Tuning a nanobody against a Shouchella DUF5082 protein

The target is a DUF5082 domain-containing protein from Shouchella, possibly just one domain of it. The site is a helical surface where lysines and arginines surround a patch of leucine and isoleucine side chains. The binder is a 120-residue nanobody, numbered sequentially along its chain.

Target sequence: MSDLQSVIQSMREVQQRLDNSSKTIFGLAKAKAESEKAYKIALRQEILTLKAAGHPATLILELAKGNEKIASLRLDRDIARETYKAGLDAMNNLRTEASLLQSILRWQNDMGS

Starting nanobody: QVQLQESGGGLVQAGGSLRLSCAASGSIFSIDGMGWYRQAPGKQRELVAHSGSDGTTYYADSVKGRFTISRDNAKNTVYLQMNSLKPEDTAVYYCNALVEIGDDDYADYWGQGTQVTVSS

Modelled complex:
Amino acid sequence: MSDLQSVIQSMREVQQRLDNSSKTIFGLAKAKAESEKAYKIALRQEILTLKAAGHPATLILELAKGNEKIASLRLDRDIARETYKAGLDAMNNLRTEASLLQSILRWQNDMGS
Amino acid sequence: QVQLQESGGGLVQAGGSLRLSCAASGSIFSIDGMGWYRQAPGKQRELVAHSGSDGTTYYADSVKGRFTISRDNAKNTVYLQMNSLKPEDTAVYYCNALVEIGDDDYADYWGQGTQVTVSS
Repeated sequence: MSDLQSVIQSMREVQQRLDNSSKTIFGLAKAKAESEKAYKIALRQEILTLKAAGHPATLILELAKGNEKIASLRLDRDIARETYKAGLDAMNNLRTEASLLQSILRWQNDMGS
Repeated sequence: QVQLQESGGGLVQAGGSLRLSCAASGSIFSIDGMGWYRQAPGKQRELVAHSGSDGTTYYADSVKGRFTISRDNAKNTVYLQMNSLKPEDTAVYYCNALVEIGDDDYADYWGQGTQVTVSS
């Protein structure tokens, strides 16, 4: 009896966390897309600046990536990518927890028949 | 993986106009931007104009107001309209494509070049 109530309470908590995670994942996806856009725009502009200054074509990408502002934006993009991935992983862990709780409920139902 | 074909060069009188074309083929969806360089005898190749896939444009100061870069996406072709041409515009003009080849990696692809000669 109290074991069944405990599982039901856990399922309610997982349901609420899944609802919250859906909103969080959307925000993380948006932040990832925005950081990738900001980095790509800045990198292209630096490549064009270096091309306009007459740097050899074989060196331009290396020089652009070495620019301090570009490197900072690349870090921001990398952080947003990993944060989004961590959010997806957390969501998958919640789905696994829900599946486990469902199996426990099924087992308890079979035993209490 | 990107092939570029220029056309439209030639001989023209000072004050005249020419329109260069550059058709892209191959892996065209990876093209991040296209543009034009030029190289006069004894000089370094210089960027003349660039059109990014995001709609950004660049012009060298020496050609601003006289040259216009444009794009026909249906033909995967960029154009350089060159007006009010001067003898110092005489050069071989090269089409260039900036291509994204991987995450944070870019490569330049080049056409064969087309001669533009402006007589005084």

All structures and effects on binding described here are computed predictions, not measurements. Each candidate is built from and compared with the best design so far, which I call the working design. Substitutions are always in the nanobody.

1. D32->L/G52->S/D104->S/Y106->H. In CDR1, D32 forms a salt bridge with target R44, which G52 in CDR2 only grazes. In CDR3, D104 engages target Y39, K65 and R77, while Y106 rests on target L43 and I47. This candidate is predicted to impair binding severely. It has no reliable docked arrangement, plausibly because it removes charge pairing and weakens a hydrophobic contact at once.

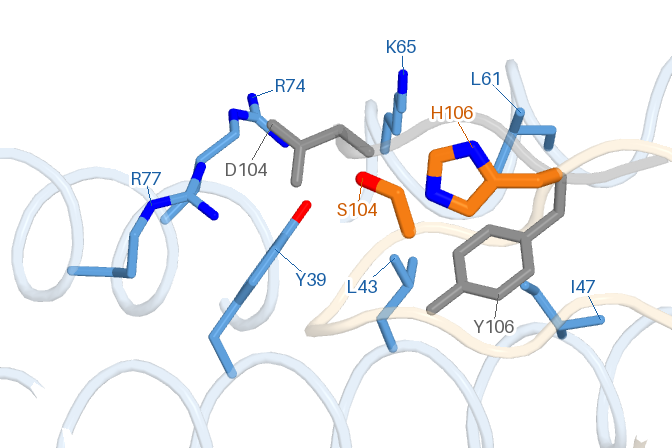
D104->S and Y106->H near target Y39, L43, I47 and R77, with old side chains gray, new ones orange and target residues blue. Only one of the repeated predictions is pictured each time, with dashes for its possible hydrogen bonds; a bond that most other predictions lack is treated as absent in the text.

2. S53->G/D104->E/D105->E/Y106->W. S53 in CDR2 hydrogen-bonds to target R44 and D105 pairs with target K65; D104 and Y106 sit as above. The set is predicted to impair binding. E104 keeps its partners and adds a salt bridge to K65, and W106 spreads onto target K40 and L61. However, G53 loses contact and E105 only brushes L61, and those losses may outweigh the gains.

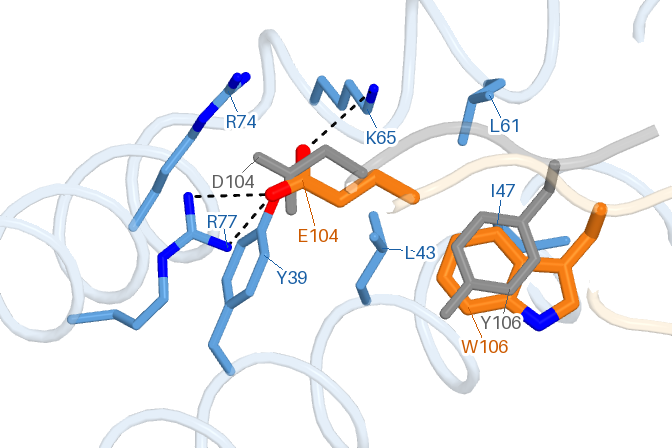
D104->E and Y106->W beside target Y39, L43, I47, L61, K65 and R77.

3. H50->N/E100->D/D105->S/Y106->F. H50 in CDR2 lies against target L48, and E100 in CDR3 pairs with target K40. D105 and Y106 still meet target K65 and L43/I47, respectively. Together these are predicted to improve binding, and this becomes the working design. N50 keeps L48, while D100, F106 and the unchanged D32 all pack against K40. That closer fit may compensate for the salt bridges lost by S105 and by nanobody D103, which lets go of target R77 and R81.

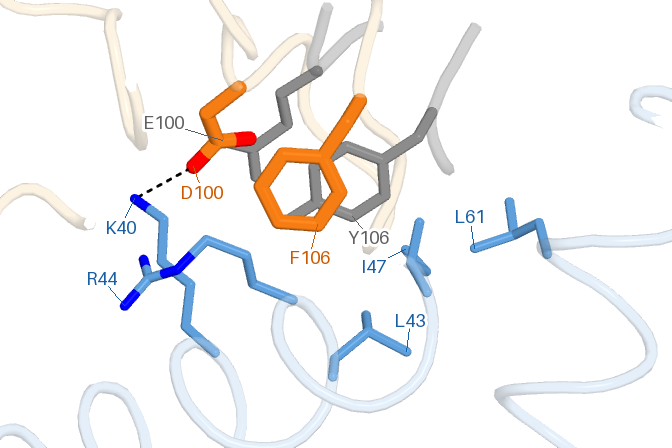
Y106->F and E100->D with target K40, L43, R44 and I47.

4. D54->L/T57->L/D100->Q. In CDR2, D54 touches target I41 and pairs with R44, and T57 skims target Q45. D100 pairs with target K40. The candidate is predicted to impair binding sharply. L54 lies against I41 and R44 but cannot form a salt bridge, L57 has no lasting contact, and both Q100 and D32 lose K40. Removing acids from this basic surface is the likely cost.

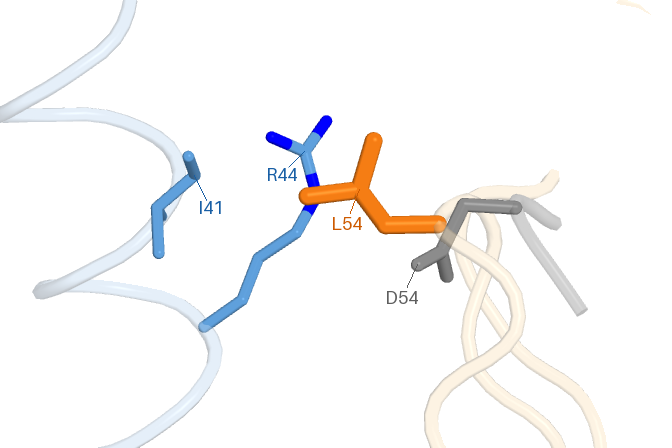
D54->L next to target I41 and R44.

5. D32->R/D54->I/Y58->G. D32 now pairs with target K40 and R44, D54 also holds R44, and Y58 in CDR2 covers target L48 and A52. These changes are predicted to impair binding badly, leaving no credible complex. An arginine facing basic residues is probably repelled, and glycine gives up the ring's packing.

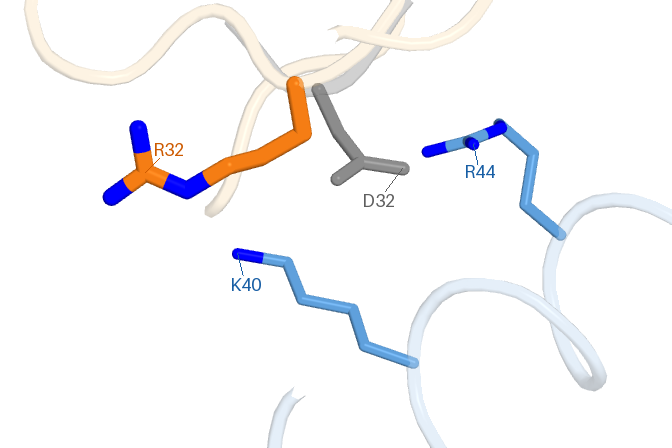
D32->R by target K40 and R44.

6. D32->E/L98->A/F106->L. D32 bridges target K40 and R44, L98 in CDR3 leans on R44, and F106 lies across target K40, L43 and I47. Again the substitutions are predicted to impair binding greatly, and the placement is uncertain. Charge is conserved, so the longer acid or the smaller hydrophobic side chains may fit poorly.

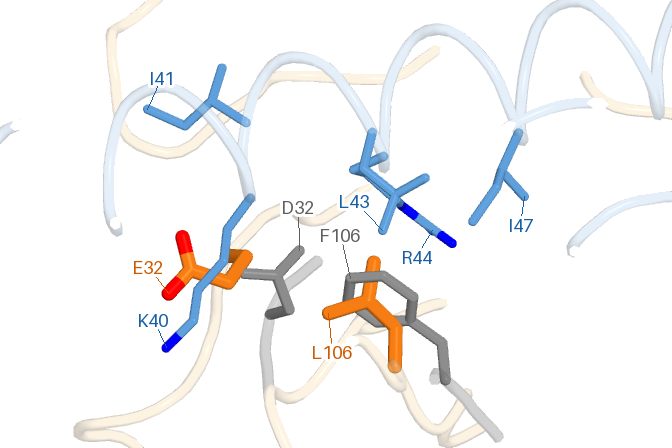
F106->L and D32->E around target K40, L43, R44 and I47.

7. G52->A/D54->S/T56->S/T57->A. Of these CDR2 residues, only D54 is firmly engaged, with target I41 and R44. The others lightly touch the stretch from I41 to Q45. The combination is predicted to impair binding heavily, with no dependable pose. Losing the D54 salt bridge is a reasonable suspect, though replacing G52 could also strain the loop.

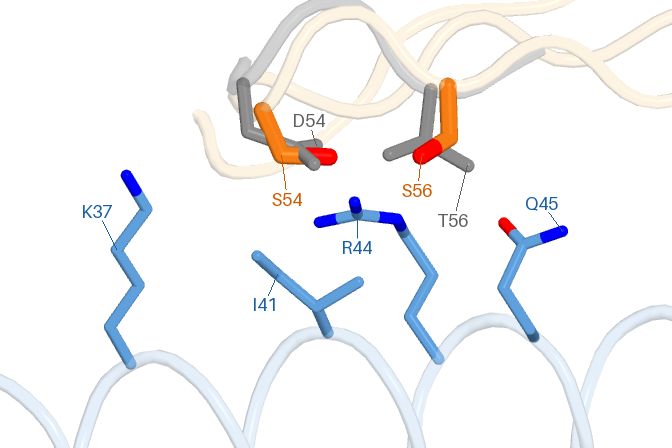
D54->S and T56->S near target I41, R44 and Q45.

8. D32->E/N50->H/D100->E/D108->L. D32 and D100 share target K40, with D32 also on R44. N50 contacts target L48, and D108 in CDR3 pairs with target K51. This one is predicted to impair binding drastically and does not dock convincingly. H50 and E100 both worked in the starting pose, so suspicion falls more on E32 and the lost K51 pairing.

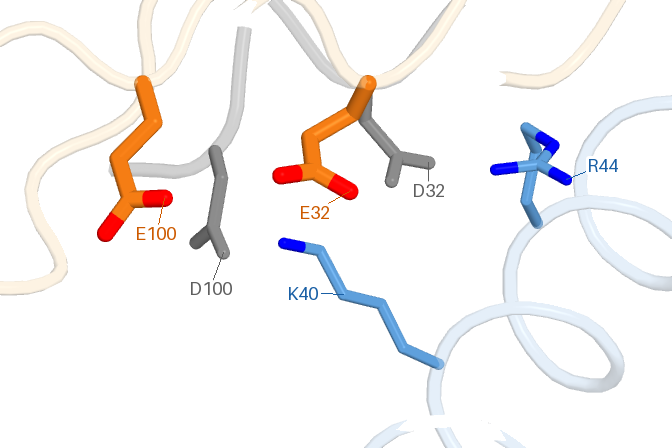
D32->E and D100->E alongside target K40 and R44.

9. Y58->W. The tyrosine sits on target L48 and A52. The swap is predicted to leave binding about the same, so it is not kept. Tryptophan covers the same residues and adds a hydrogen bond to target T49, apparently for little net benefit.

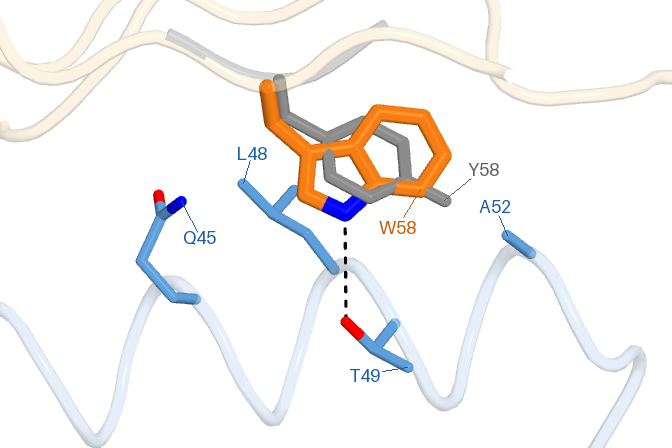
Y58->W over target L48, T49 and A52.

10. G52->H/D100->Y/D104->E. G52 grazes target R44, D100 pairs with target K40, and D104 contacts target Y39, K65 and R77. The trio is predicted to impair binding severely, and no trustworthy pose emerges. E104 kept its contacts in candidate 2, making the added bulk at 52 or the lost acid at 100 likelier causes.

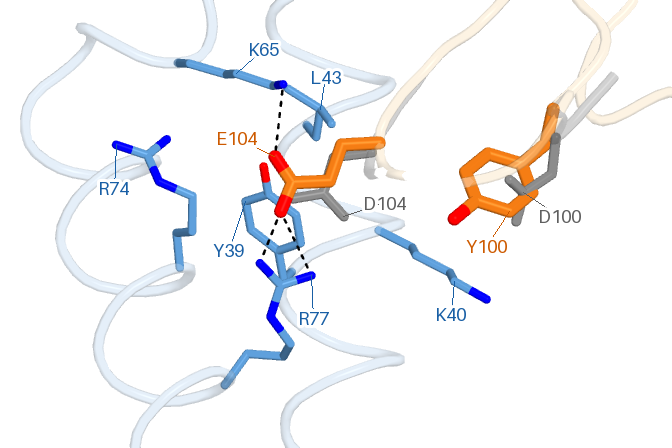
D104->E and D100->Y among target Y39, K40, K65 and R77.

11. T56->S/Y58->W/G102->D. T56 brushes target I41, R44 and Q45, Y58 covers target L48 and A52, and G102 in CDR3 has no consistent partner. The candidate is predicted to improve binding and becomes the working design. S56 hydrogen-bonds to R44, D102 and S105 make backbone hydrogen bonds with target K40, and D103 regains target R81. S105 also settles on target L61, though D32 loses K40. Since W58 alone was neutral, the gain probably involves S56, D102 or both.

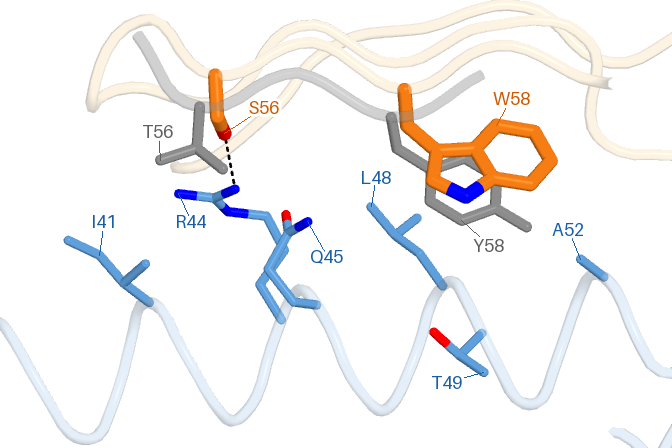
Y58->W and T56->S with target R44, Q45, L48 and A52.

12. S53->K. The serine now makes only glancing contact with target R44. Predicted binding is essentially unchanged, and S53 stays. The lysine finds no steady partner, so its charge probably remains clear of the basic surface.

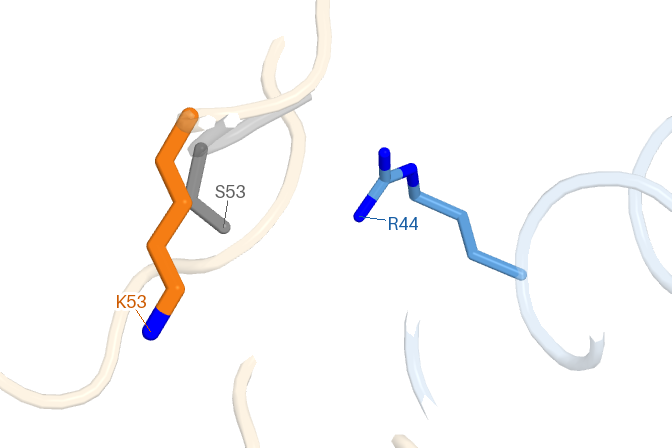
S53->K near target R44.

13. D32->G/S56->Q/D104->K. D32 and S56 both hold target R44, while D104 binds target Y39 and R77. These substitutions are predicted to impair binding strongly, with no reliable docking. R44 loses an acidic partner and a positive charge is introduced near R77, and either could be responsible.

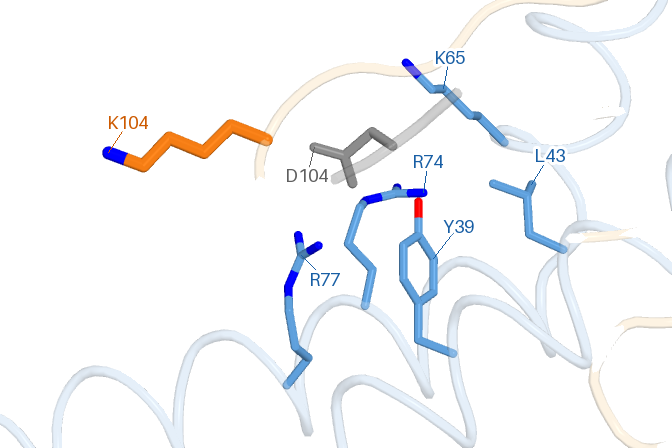
D104->K beside target Y39, K65 and R77.

14. D32->Q/N50->F/D104->I/S105->Y. The original residues contact target R44, L48, Y39/R77 and K40/L61, respectively. The set is predicted to impair binding by a wide margin, and the pose is unresolved. Neutralizing acids while adding bulky rings probably harms both charge pairing and fit.

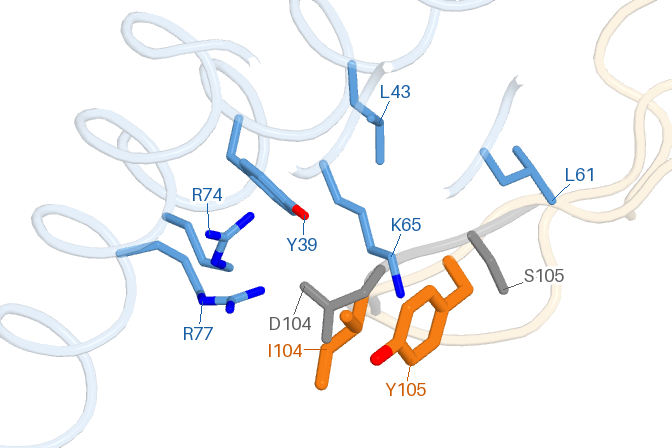
D104->I and S105->Y near target Y39, L61, K65 and R77.

15. G33->A. This CDR1 glycine has no stable contact with the target. Adding a methyl group is predicted to improve binding, so A33 joins the working design. It packs against target R44, while nanobody L98 loses that contact. The methyl may fill a small gap beside the arginine, and alanine may also steady the loop.

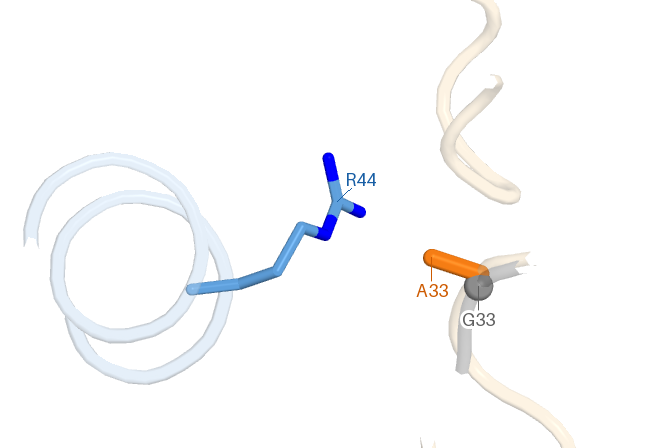
G33->A next to target R44.

16. S53->K/D102->G/D103->E. S53 skims target R44, D102 has a backbone hydrogen bond with target K40, and D103 engages target R77 and R81. The changes are predicted to impair binding. E103 pairs with both arginines and hydrogen-bonds to K40, but G102 only grazes K40 and S105 leaves target L61. K53 still hardly touches R44 and was neutral earlier, which points toward the CDR3 changes.

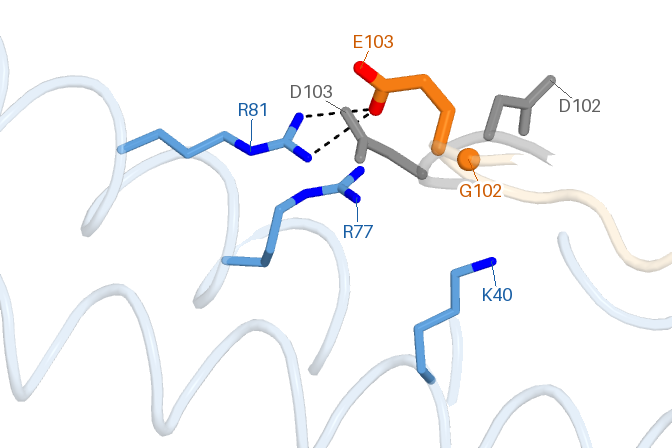
D103->E and D102->G with target K40, R77 and R81.

17. F106->Y. The phenylalanine nestles among target K40, L43, R44 and I47. Restoring the hydroxyl is predicted to impair binding. Tyrosine keeps that packing and adds a hydrogen bond to the K40 backbone, and L98 returns to R44, so the contacts do not explain the drop. Burying a polar group may cost more than the bond repays.

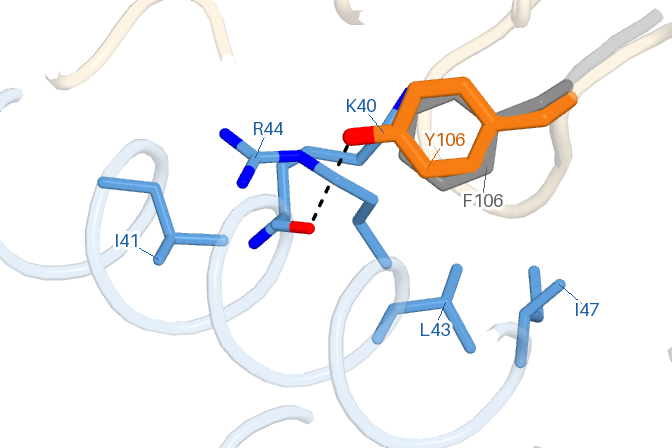
F106->Y amid target K40, L43, R44 and I47.

The best design overall is candidate 15, carrying G33->A/H50->N/T56->S/Y58->W/E100->D/G102->D/D105->S/Y106->F. It is predicted to bind far better than the start, although its modelled interface is only moderately confident.

Final nanobody: QVQLQESGGGLVQAGGSLRLSCAASGSIFSIDAMGWYRQAPGKQRELVANSGSDGSTWYADSVKGRFTISRDNAKNTVYLQMNSLKPEDTAVYYCNALVDIDDDSFADYWGQGTQVTVSS

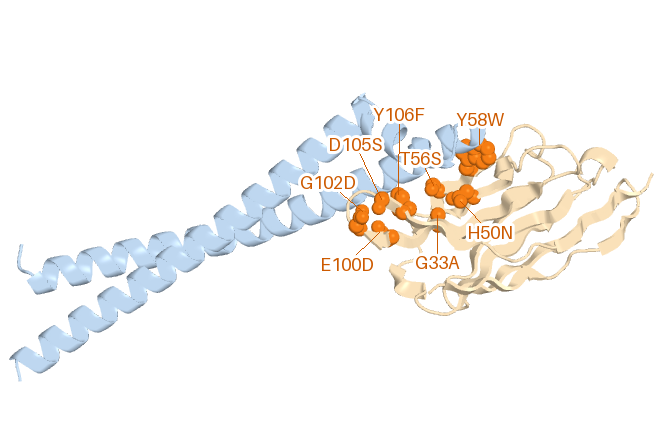
The final complex, with the target pale blue, the nanobody pale orange and side chains that differ from the start as orange spheres.

For this target, the predictions favor a binder that rings a hydrophobic contact with acids. Nanobody D32 and D54 pair with target R44, D100 with K40, D103 with R81, D104 with R77 and Y39, and D108 with K51. Small residues suit the approach to R44, with alanine at 33 and serine at 56, while D102 and S105 support backbone hydrogen bonding around K40. Phenylalanine is preferred to tyrosine at 106, over target L43 and I47. Either tyrosine or tryptophan serves at 58 near target A52, and framework Y37 and L47 contact target K51 and L48.

The predictions argue against neutralizing or reversing the acids at 32, 54, 100, 104 and 108, and against replacing D32 even with glutamate or enlarging G52. Those warnings all come from combined substitutions, so they are less certain than the single-residue results at 33 and 106. An extra hydrogen bond is not enough reason to keep a change, as the results at 58 and 106 show.